Biochemist: The target is a MafI family immunity protein from Eubacteriales, possibly just one domain of it, and the binder is a 64-residue minibinder.

Target: MILIQEIEKTFPNIERFFTDQELYAFQHCSYHELELYDIGLGSLIETQLLQADKELMGTFAAYQIDQLQDMKRMILRLFWLHLQEREDTLF

Starting binder: SVISEFVSKLYELLKELSRFKGSPGYEEIREKYLEFIMKILDMLIQGASREELEEAFREFRESQ

Folding the sequences together gives this model.
Amino acid sequence: MILIQEIEKTFPNIERFFTDQELYAFQHCSYHELELYDIGLGSLIETQLLQADKELMGTFAAYQIDQLQDMKRMILRLFWLHLQEREDTLF
Amino acid sequence: SVISEFVSKLYELLKELSRFKGSPGYEEIREKYLEFIMKILDMLIQGASREELEEAFREFRESQ
Repeated sequence: MILIQEIEKTFPNIERFFTDQELYAFQHCSYHELELYDIGLGSLIETQLLQADKELMGTFAAYQIDQLQDMKRMILRLFWLHLQEREDTLF
Repeated sequence: SVISEFVSKLYELLKELSRFKGSPGYEEIREKYLEFIMKILDMLIQGASREELEEAFREFRESQ
């Protein structure tokens, strides 16, 4: 639960990496396109969020998740799923 | 929803994994749990049905 709360706290910051048009494109991308985002968006998550957030990094370490590749891939995918749920639950 | 339901189950797996910390064989358990978590995330992204997700969880539990 604590790791997931720390991950979810990053989602507003991730949204700020996007213009509205880019976020719409990301939200509606295919599975194969999502893997392409691992390179660009994944790098931003690593450098701007993970390396800047001691509490998040410490929480991952408490779960023995110590590879930045695993952390950023989890965050990116959970963020994408979050966007699907937010759209589906509106009204 | 199927997504929110199974994301919650992934969170429960992470909580479960944290309880094994310090146990003999923890590294192997951690690797299997993380591999499974990534598999479920990929299945959710691909739109897997509830039945497919439930079967994957059943197979995981039987393998542990």

Where is the site?

Structural biologist: It is largely helical, including target Ile4, Glu8, Tyr31, Tyr63 and much of the stretch from Asp70 to Glu85, with Gln64 and Ile65 in a loop. Two binder helices lie against it. Every structure and outcome here is computed, not measured.

Biochemist: The starting binder is the current lead. What does M38G do in round one?

Structural biologist: Met38, in helix 2, only grazes target Arg73, Met74 and Arg77. Yet predicted affinity falls steeply, and no reliable pose emerges. Glycine may weaken the helix, or that light contact may matter more than it appears to.

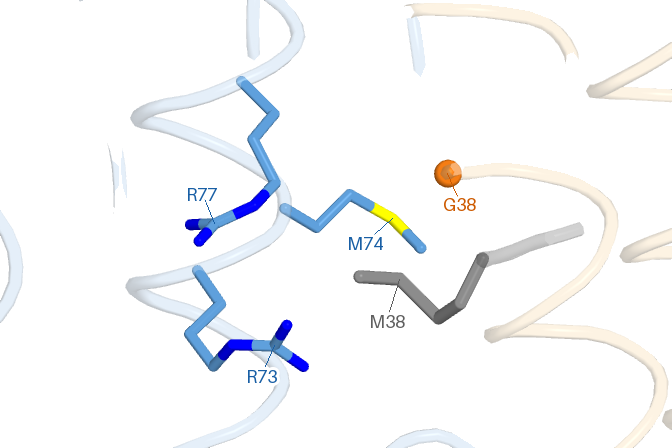
M38G beside target Arg73, Met74 and Arg77, with the old side chain gray, the new orange and the target blue. These views use one predicted model apiece and draw its polar contacts as dashes; the text goes by what most predictions agree on, which may be fewer bonds.

Biochemist: And Y26L with D42M?

Structural biologist: In helix 2, Tyr26 hydrogen-bonds to the target's Tyr63 backbone and rests on Gln64, while Asp42 forms a salt bridge with target Arg77. The pair is strongly disfavored by the calculation and has no dependable placement. Losing the ring, the charge or both could be responsible.

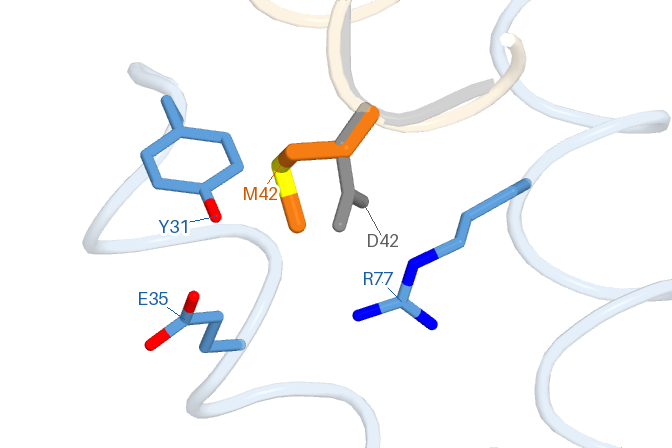
D42M, overlaid on the earlier pose, near target Tyr31, Glu35 and Arg77.

Biochemist: What about L44Y and I45M?

Structural biologist: Late in helix 2, Leu44 touches target Leu81, and Ile45 nestles among target Tyr31, Leu34, Arg77, Trp80 and Leu81. This variant badly underperforms in silico, its position uncertain. Perhaps the pocket needs a compact, branched side chain, though the bulky tyrosine could also interfere.

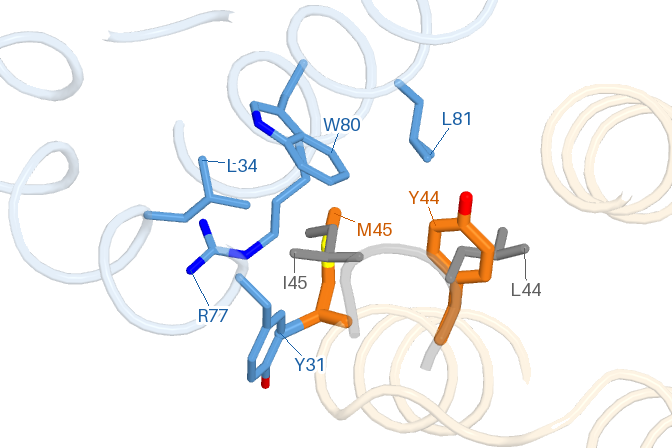
I45M and L44Y with target Tyr31, Leu34, Arg77, Trp80 and Leu81.

Biochemist: Suppose I45V comes with I3E.

Structural biologist: Ile45 fills that pocket, and Ile3, in helix 1, lies against target Leu81 and Glu85. These edits are expected to hurt. Val45 keeps the other pocket contacts but loses Leu81, which Glu3 hardly reaches. Thinner packing there, or an acid near Glu85, may outweigh the new contacts with target Arg73 and Met74.

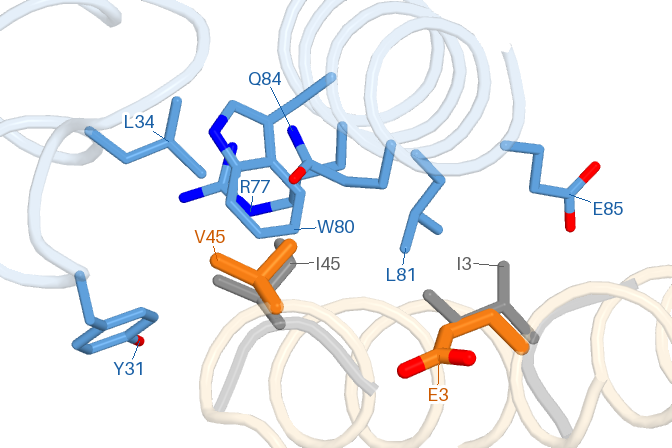
I45V and I3E among target Tyr31, Trp80, Leu81 and Glu85.

Biochemist: How does L34E fare?

Structural biologist: The binder's Leu34, in helix 2, leans on target Ile65. The edit is far inferior by the score, with no trustworthy pose. A carboxylate probably suits this greasy contact poorly, especially with target Asp70 nearby.

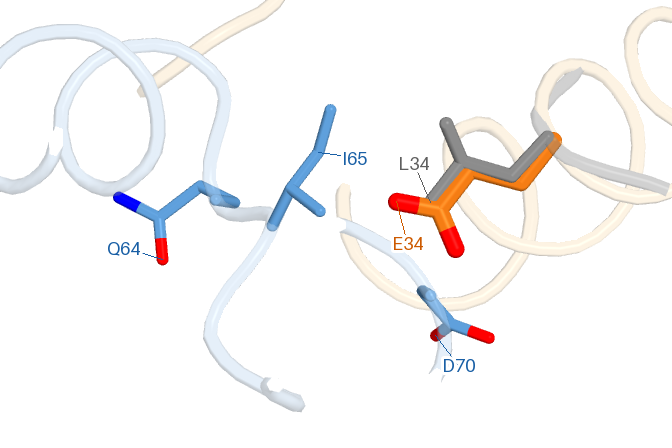
L34E, superimposed on the earlier pose, near target Gln64, Ile65 and Asp70.

Biochemist: Then K15R with M38A?

Structural biologist: Lys15, in helix 1, brushes target Met1 and Tyr63, and Met38 has its light contacts around target Met74. Predicted affinity falls sharply, and the pose is unresolved. Alanine suits helices, so Met38's side chain itself may matter, although K15R clouds that inference.

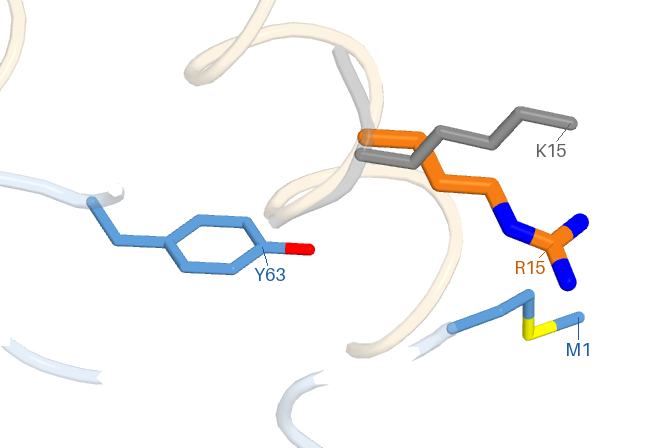
K15R, placed on the earlier pose, near target Met1 and Tyr63.

Biochemist: What happens with V7A and D42R?

Structural biologist: Val7, in helix 1, skims target Leu78 and Leu81, and Asp42 pairs with target Arg77. The calculation heavily disfavors this variant and cannot place it confidently. Arginine facing arginine would replace attraction with repulsion, and Ala7 may loosen packing too.

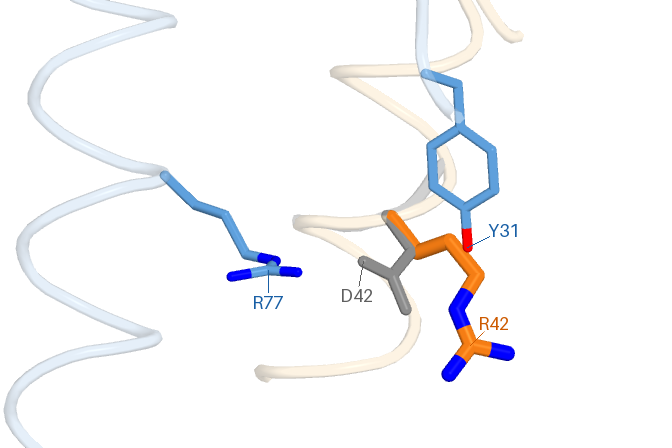
D42R, laid over the earlier pose, near target Tyr31 and Arg77.

Biochemist: And E12D plus R30E?

Structural biologist: Glu12, in helix 1, has no steady partner on the target. Arg30, in helix 2, packs against target Gln64 and hydrogen-bonds to its backbone. The edits are expected to hurt greatly, leaving no convincing pose. Glutamate cannot donate that hydrogen bond, a plausible cause, though aspartate also makes helices less stable.

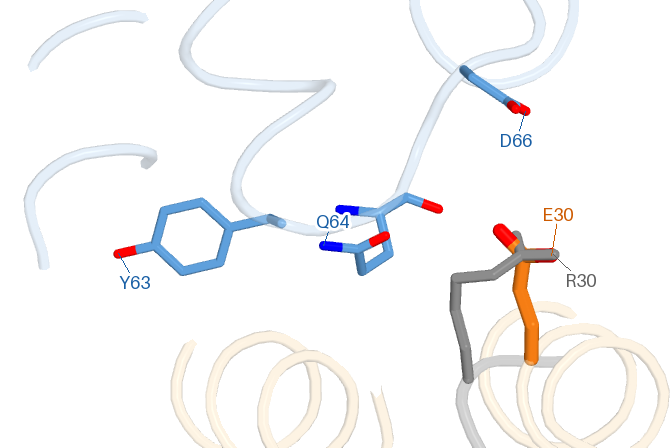
R30E beside target Tyr63, Gln64 and Asp66.

Biochemist: What do I3R and Y26F give?

Structural biologist: Ile3 contacts target Leu81 and Glu85, while Tyr26 has its hydrogen bond to the target's Tyr63 backbone and touches Gln64. The pair outperforms in silico and becomes the current lead. Arg3 lies against target Gln84, Phe26 stays on Gln64, and binder Leu41 gains target Met74. The hydroxyl seems dispensable, and arginine may suit the acidic surroundings, but neither edit can be credited alone.

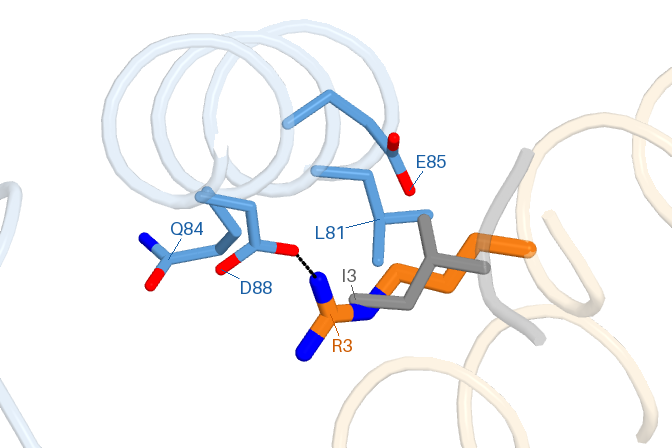
I3R near target Leu81, Gln84, Glu85 and Asp88.

Biochemist: From there, Y11Q with L41D?

Structural biologist: Tyr11, in helix 1, now covers target Met1, Leu3 and Ile4. Leu41, in helix 2, meets target Met74 and Leu78. The variant is much inferior by the score and lacks a credible pose. Burying aspartate against hydrophobic residues is probably costly, though losing the ring may contribute.

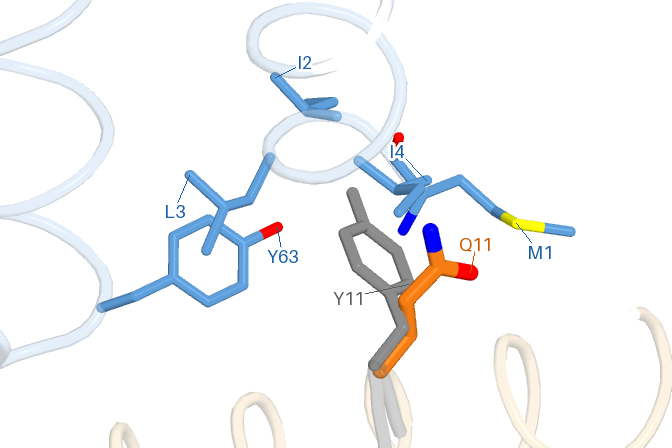
Y11Q, overlaid on the earlier pose, near target Met1, Leu3 and Ile4.

Biochemist: How about S18H and K21Y?

Structural biologist: Ser18, in helix 1, sits at the fringe of target Ala62 and Gln64, and Lys21, in the following loop, rests on Gln64. Predicted affinity falls a long way. His18 reaches target Tyr63 and Tyr21 reaches Ala62, while binder Leu41 loses target Met74. These shifts don't readily explain so large a drop.

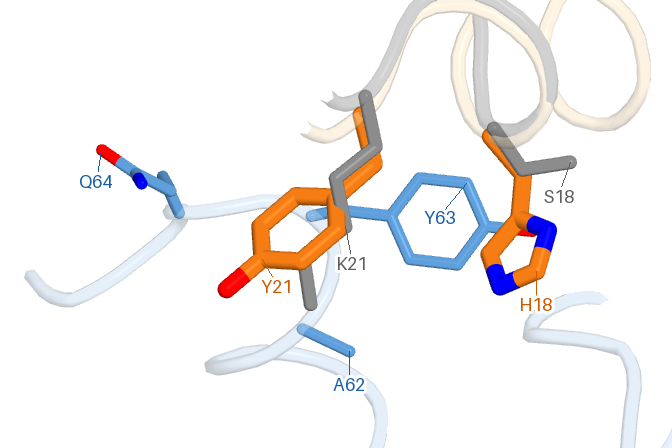
K21Y and S18H near target Ala62, Tyr63 and Gln64, with the old binder laid onto the new pose.

Biochemist: And F26E with I45F?

Structural biologist: Phe26 lies on target Gln64, and Ile45 occupies the pocket by target Trp80. The combination severely underperforms in silico, with no settled pose. Phenylalanine may overfill the pocket, while glutamate gives up the ring's flat packing surface.

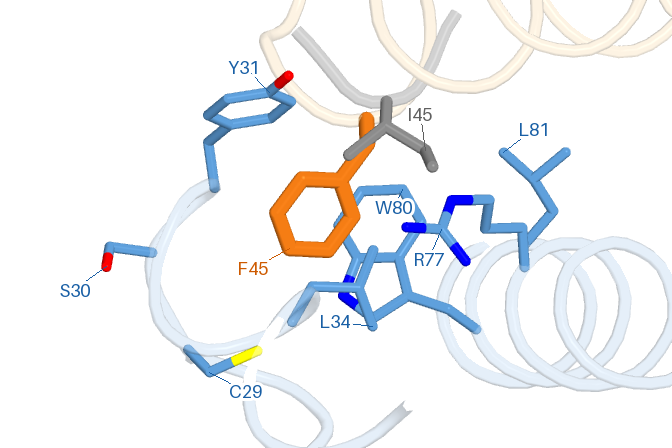
I45F among target Tyr31, Leu34, Arg77, Trp80 and Leu81.

Biochemist: What does Y11K do?

Structural biologist: It replaces the ring covering target Met1, Leu3 and Ile4. The edit is strongly favored by the calculation and joins the current lead. Lys11 runs along target Ile2, Ile4 and Gln5 and forms a salt bridge with Glu8. Binder Arg3 gains target Trp80, Lys15 gains Ile2, and the Leu14 backbone hydrogen-bonds to target Tyr63, though Leu41 loses Met74. Lysine likely succeeds by combining a greasy stem with a complementary charge.

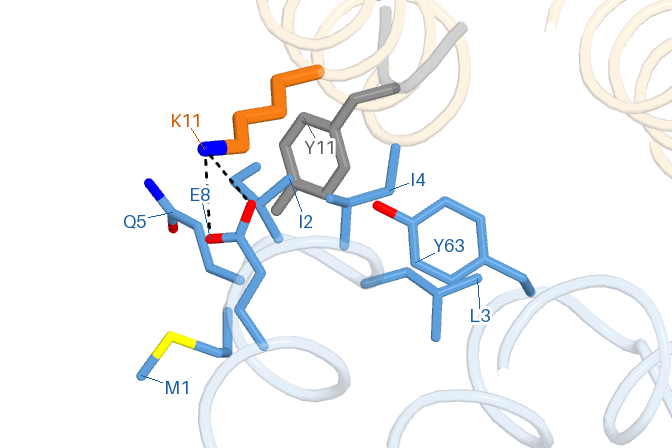
Y11K with target Ile2, Ile4, Gln5 and Glu8.

Biochemist: What follows from F26L and L41A?

Structural biologist: Phe26 now touches target Tyr63 and Gln64, and Leu41 touches target Arg77 and Leu78. Predicted affinity falls. Leu26 holds no steady contact, Ala41 only grazes target Arg77 and Leu81, and helix 1 rearranges its contacts. Both side chains may be too small for their places.

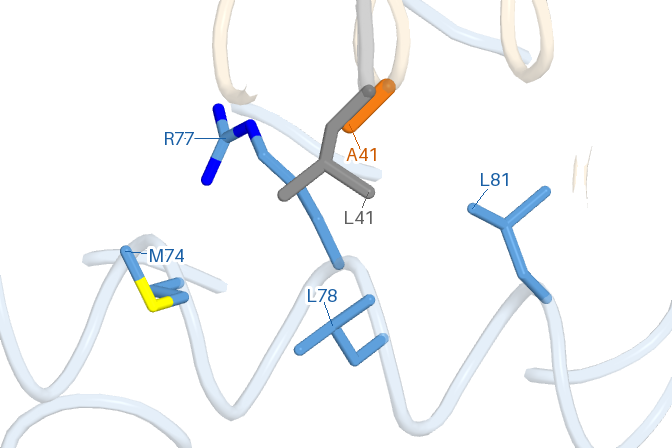
L41A near target Met74, Arg77, Leu78 and Leu81.

Biochemist: And D42E?

Structural biologist: Asp42 rests against target Tyr31 while pairing with Arg77. The longer acid is inferior by the score. Glu42 keeps both contacts but approaches target Glu35, and binder Ser18 and Leu41 each lose a contact. Repulsion from Glu35 may be the price of the extra reach.

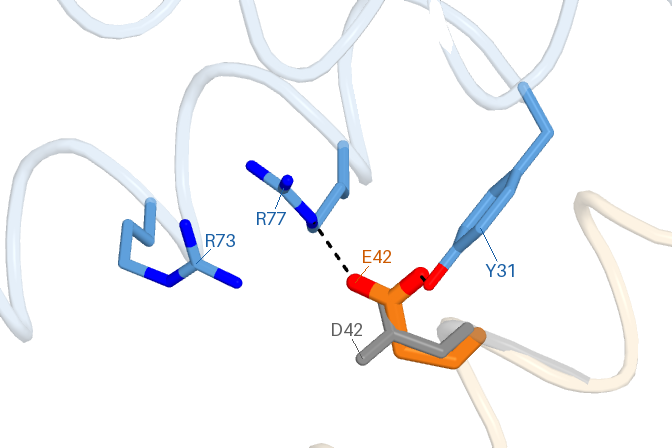
D42E beside target Tyr31, Arg73 and Arg77.

Biochemist: What of L17Q with Q46R?

Structural biologist: Leu17, in helix 1, contacts target Tyr63, and Gln46, in helix 2, contacts target Tyr31. Together the edits are expected to hurt. Both new residues keep those partners, and binder Leu10 gains target Ile4, but binder Leu14, Ser18 and Lys21 lose interactions with target Tyr63 or Ala62. Polar glutamine may unsettle that patch, though Arg46 isn't ruled out.

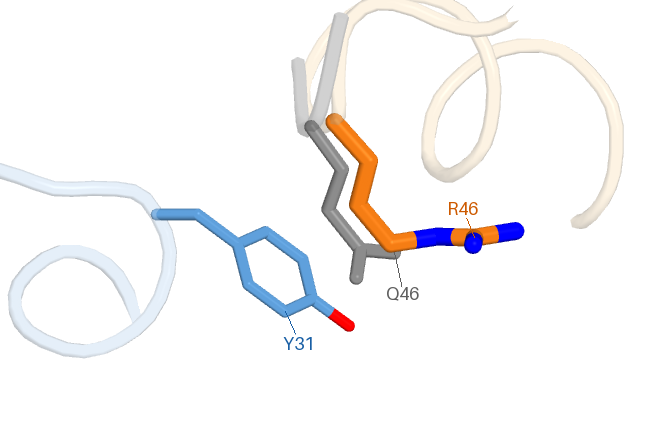
Q46R beside target Tyr31.

Biochemist: And S8D with L34F?

Structural biologist: Ser8, in helix 1, makes no lasting target contact, and binder Leu34 sits on target Ile65. The pair is superior by the score and is carried forward. Phe34 keeps Ile65 and adds target Asp70, while Asp8 still has no partner. Broader packing by the ring is a likely reason, but an indirect effect of Asp8 remains possible.

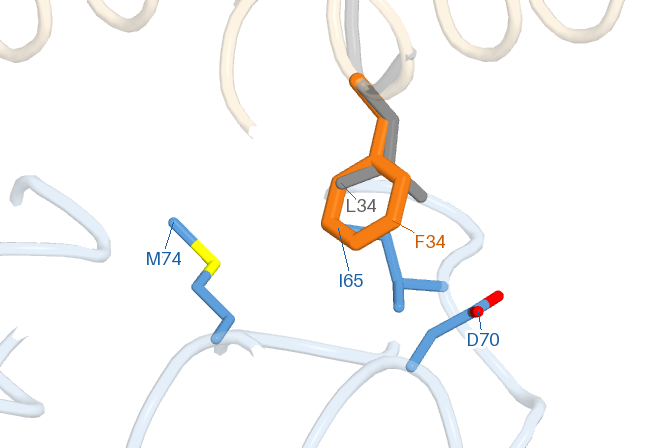
L34F with target Ile65, Asp70 and Met74.

Biochemist: Which design is best overall?

Structural biologist: That one, carrying I3R, S8D, Y11K, Y26F and L34F. It far outperforms the start in silico, with a confidently predicted interface.

Final binder: SVRSEFVDKLKELLKELSRFKGSPGFEEIREKYFEFIMKILDMLIQGASREELEEAFREFRESQ

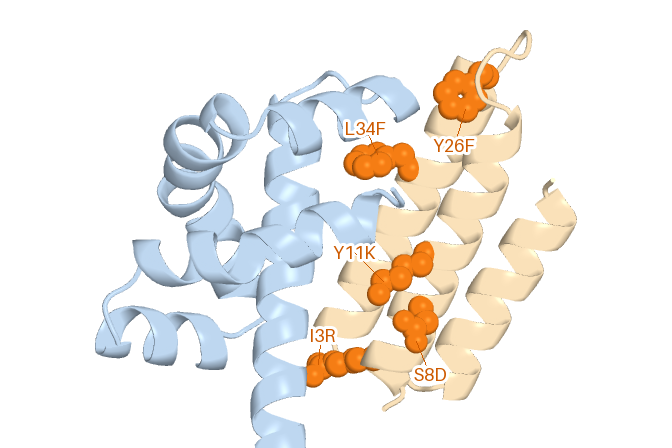
The final complex, with the target pale blue, the binder pale orange and side chains changed from the start as orange spheres.

Biochemist: So what does this target want?

Structural biologist: The predictions favor lysine at binder position 11, reaching target Glu8, and a short acid at 42, pairing with target Arg77. They favor hydrophobic packing along helix 2: Phe34 on target Ile65, Met38 by Met74, Leu41 on Leu78, and Ile45 in the pocket between Tyr31 and Trp80. With less certainty, because those edits come in pairs, they favor binder Phe26, Arg30 and Leu17 around target Tyr63, and Arg3 by target Trp80 and Leu81. They discourage acids at binder positions 3, 26, 30, 34 and 41, shrinking 38 or 41, lengthening or reversing the charged side chain at 42, and reshaping Ile45.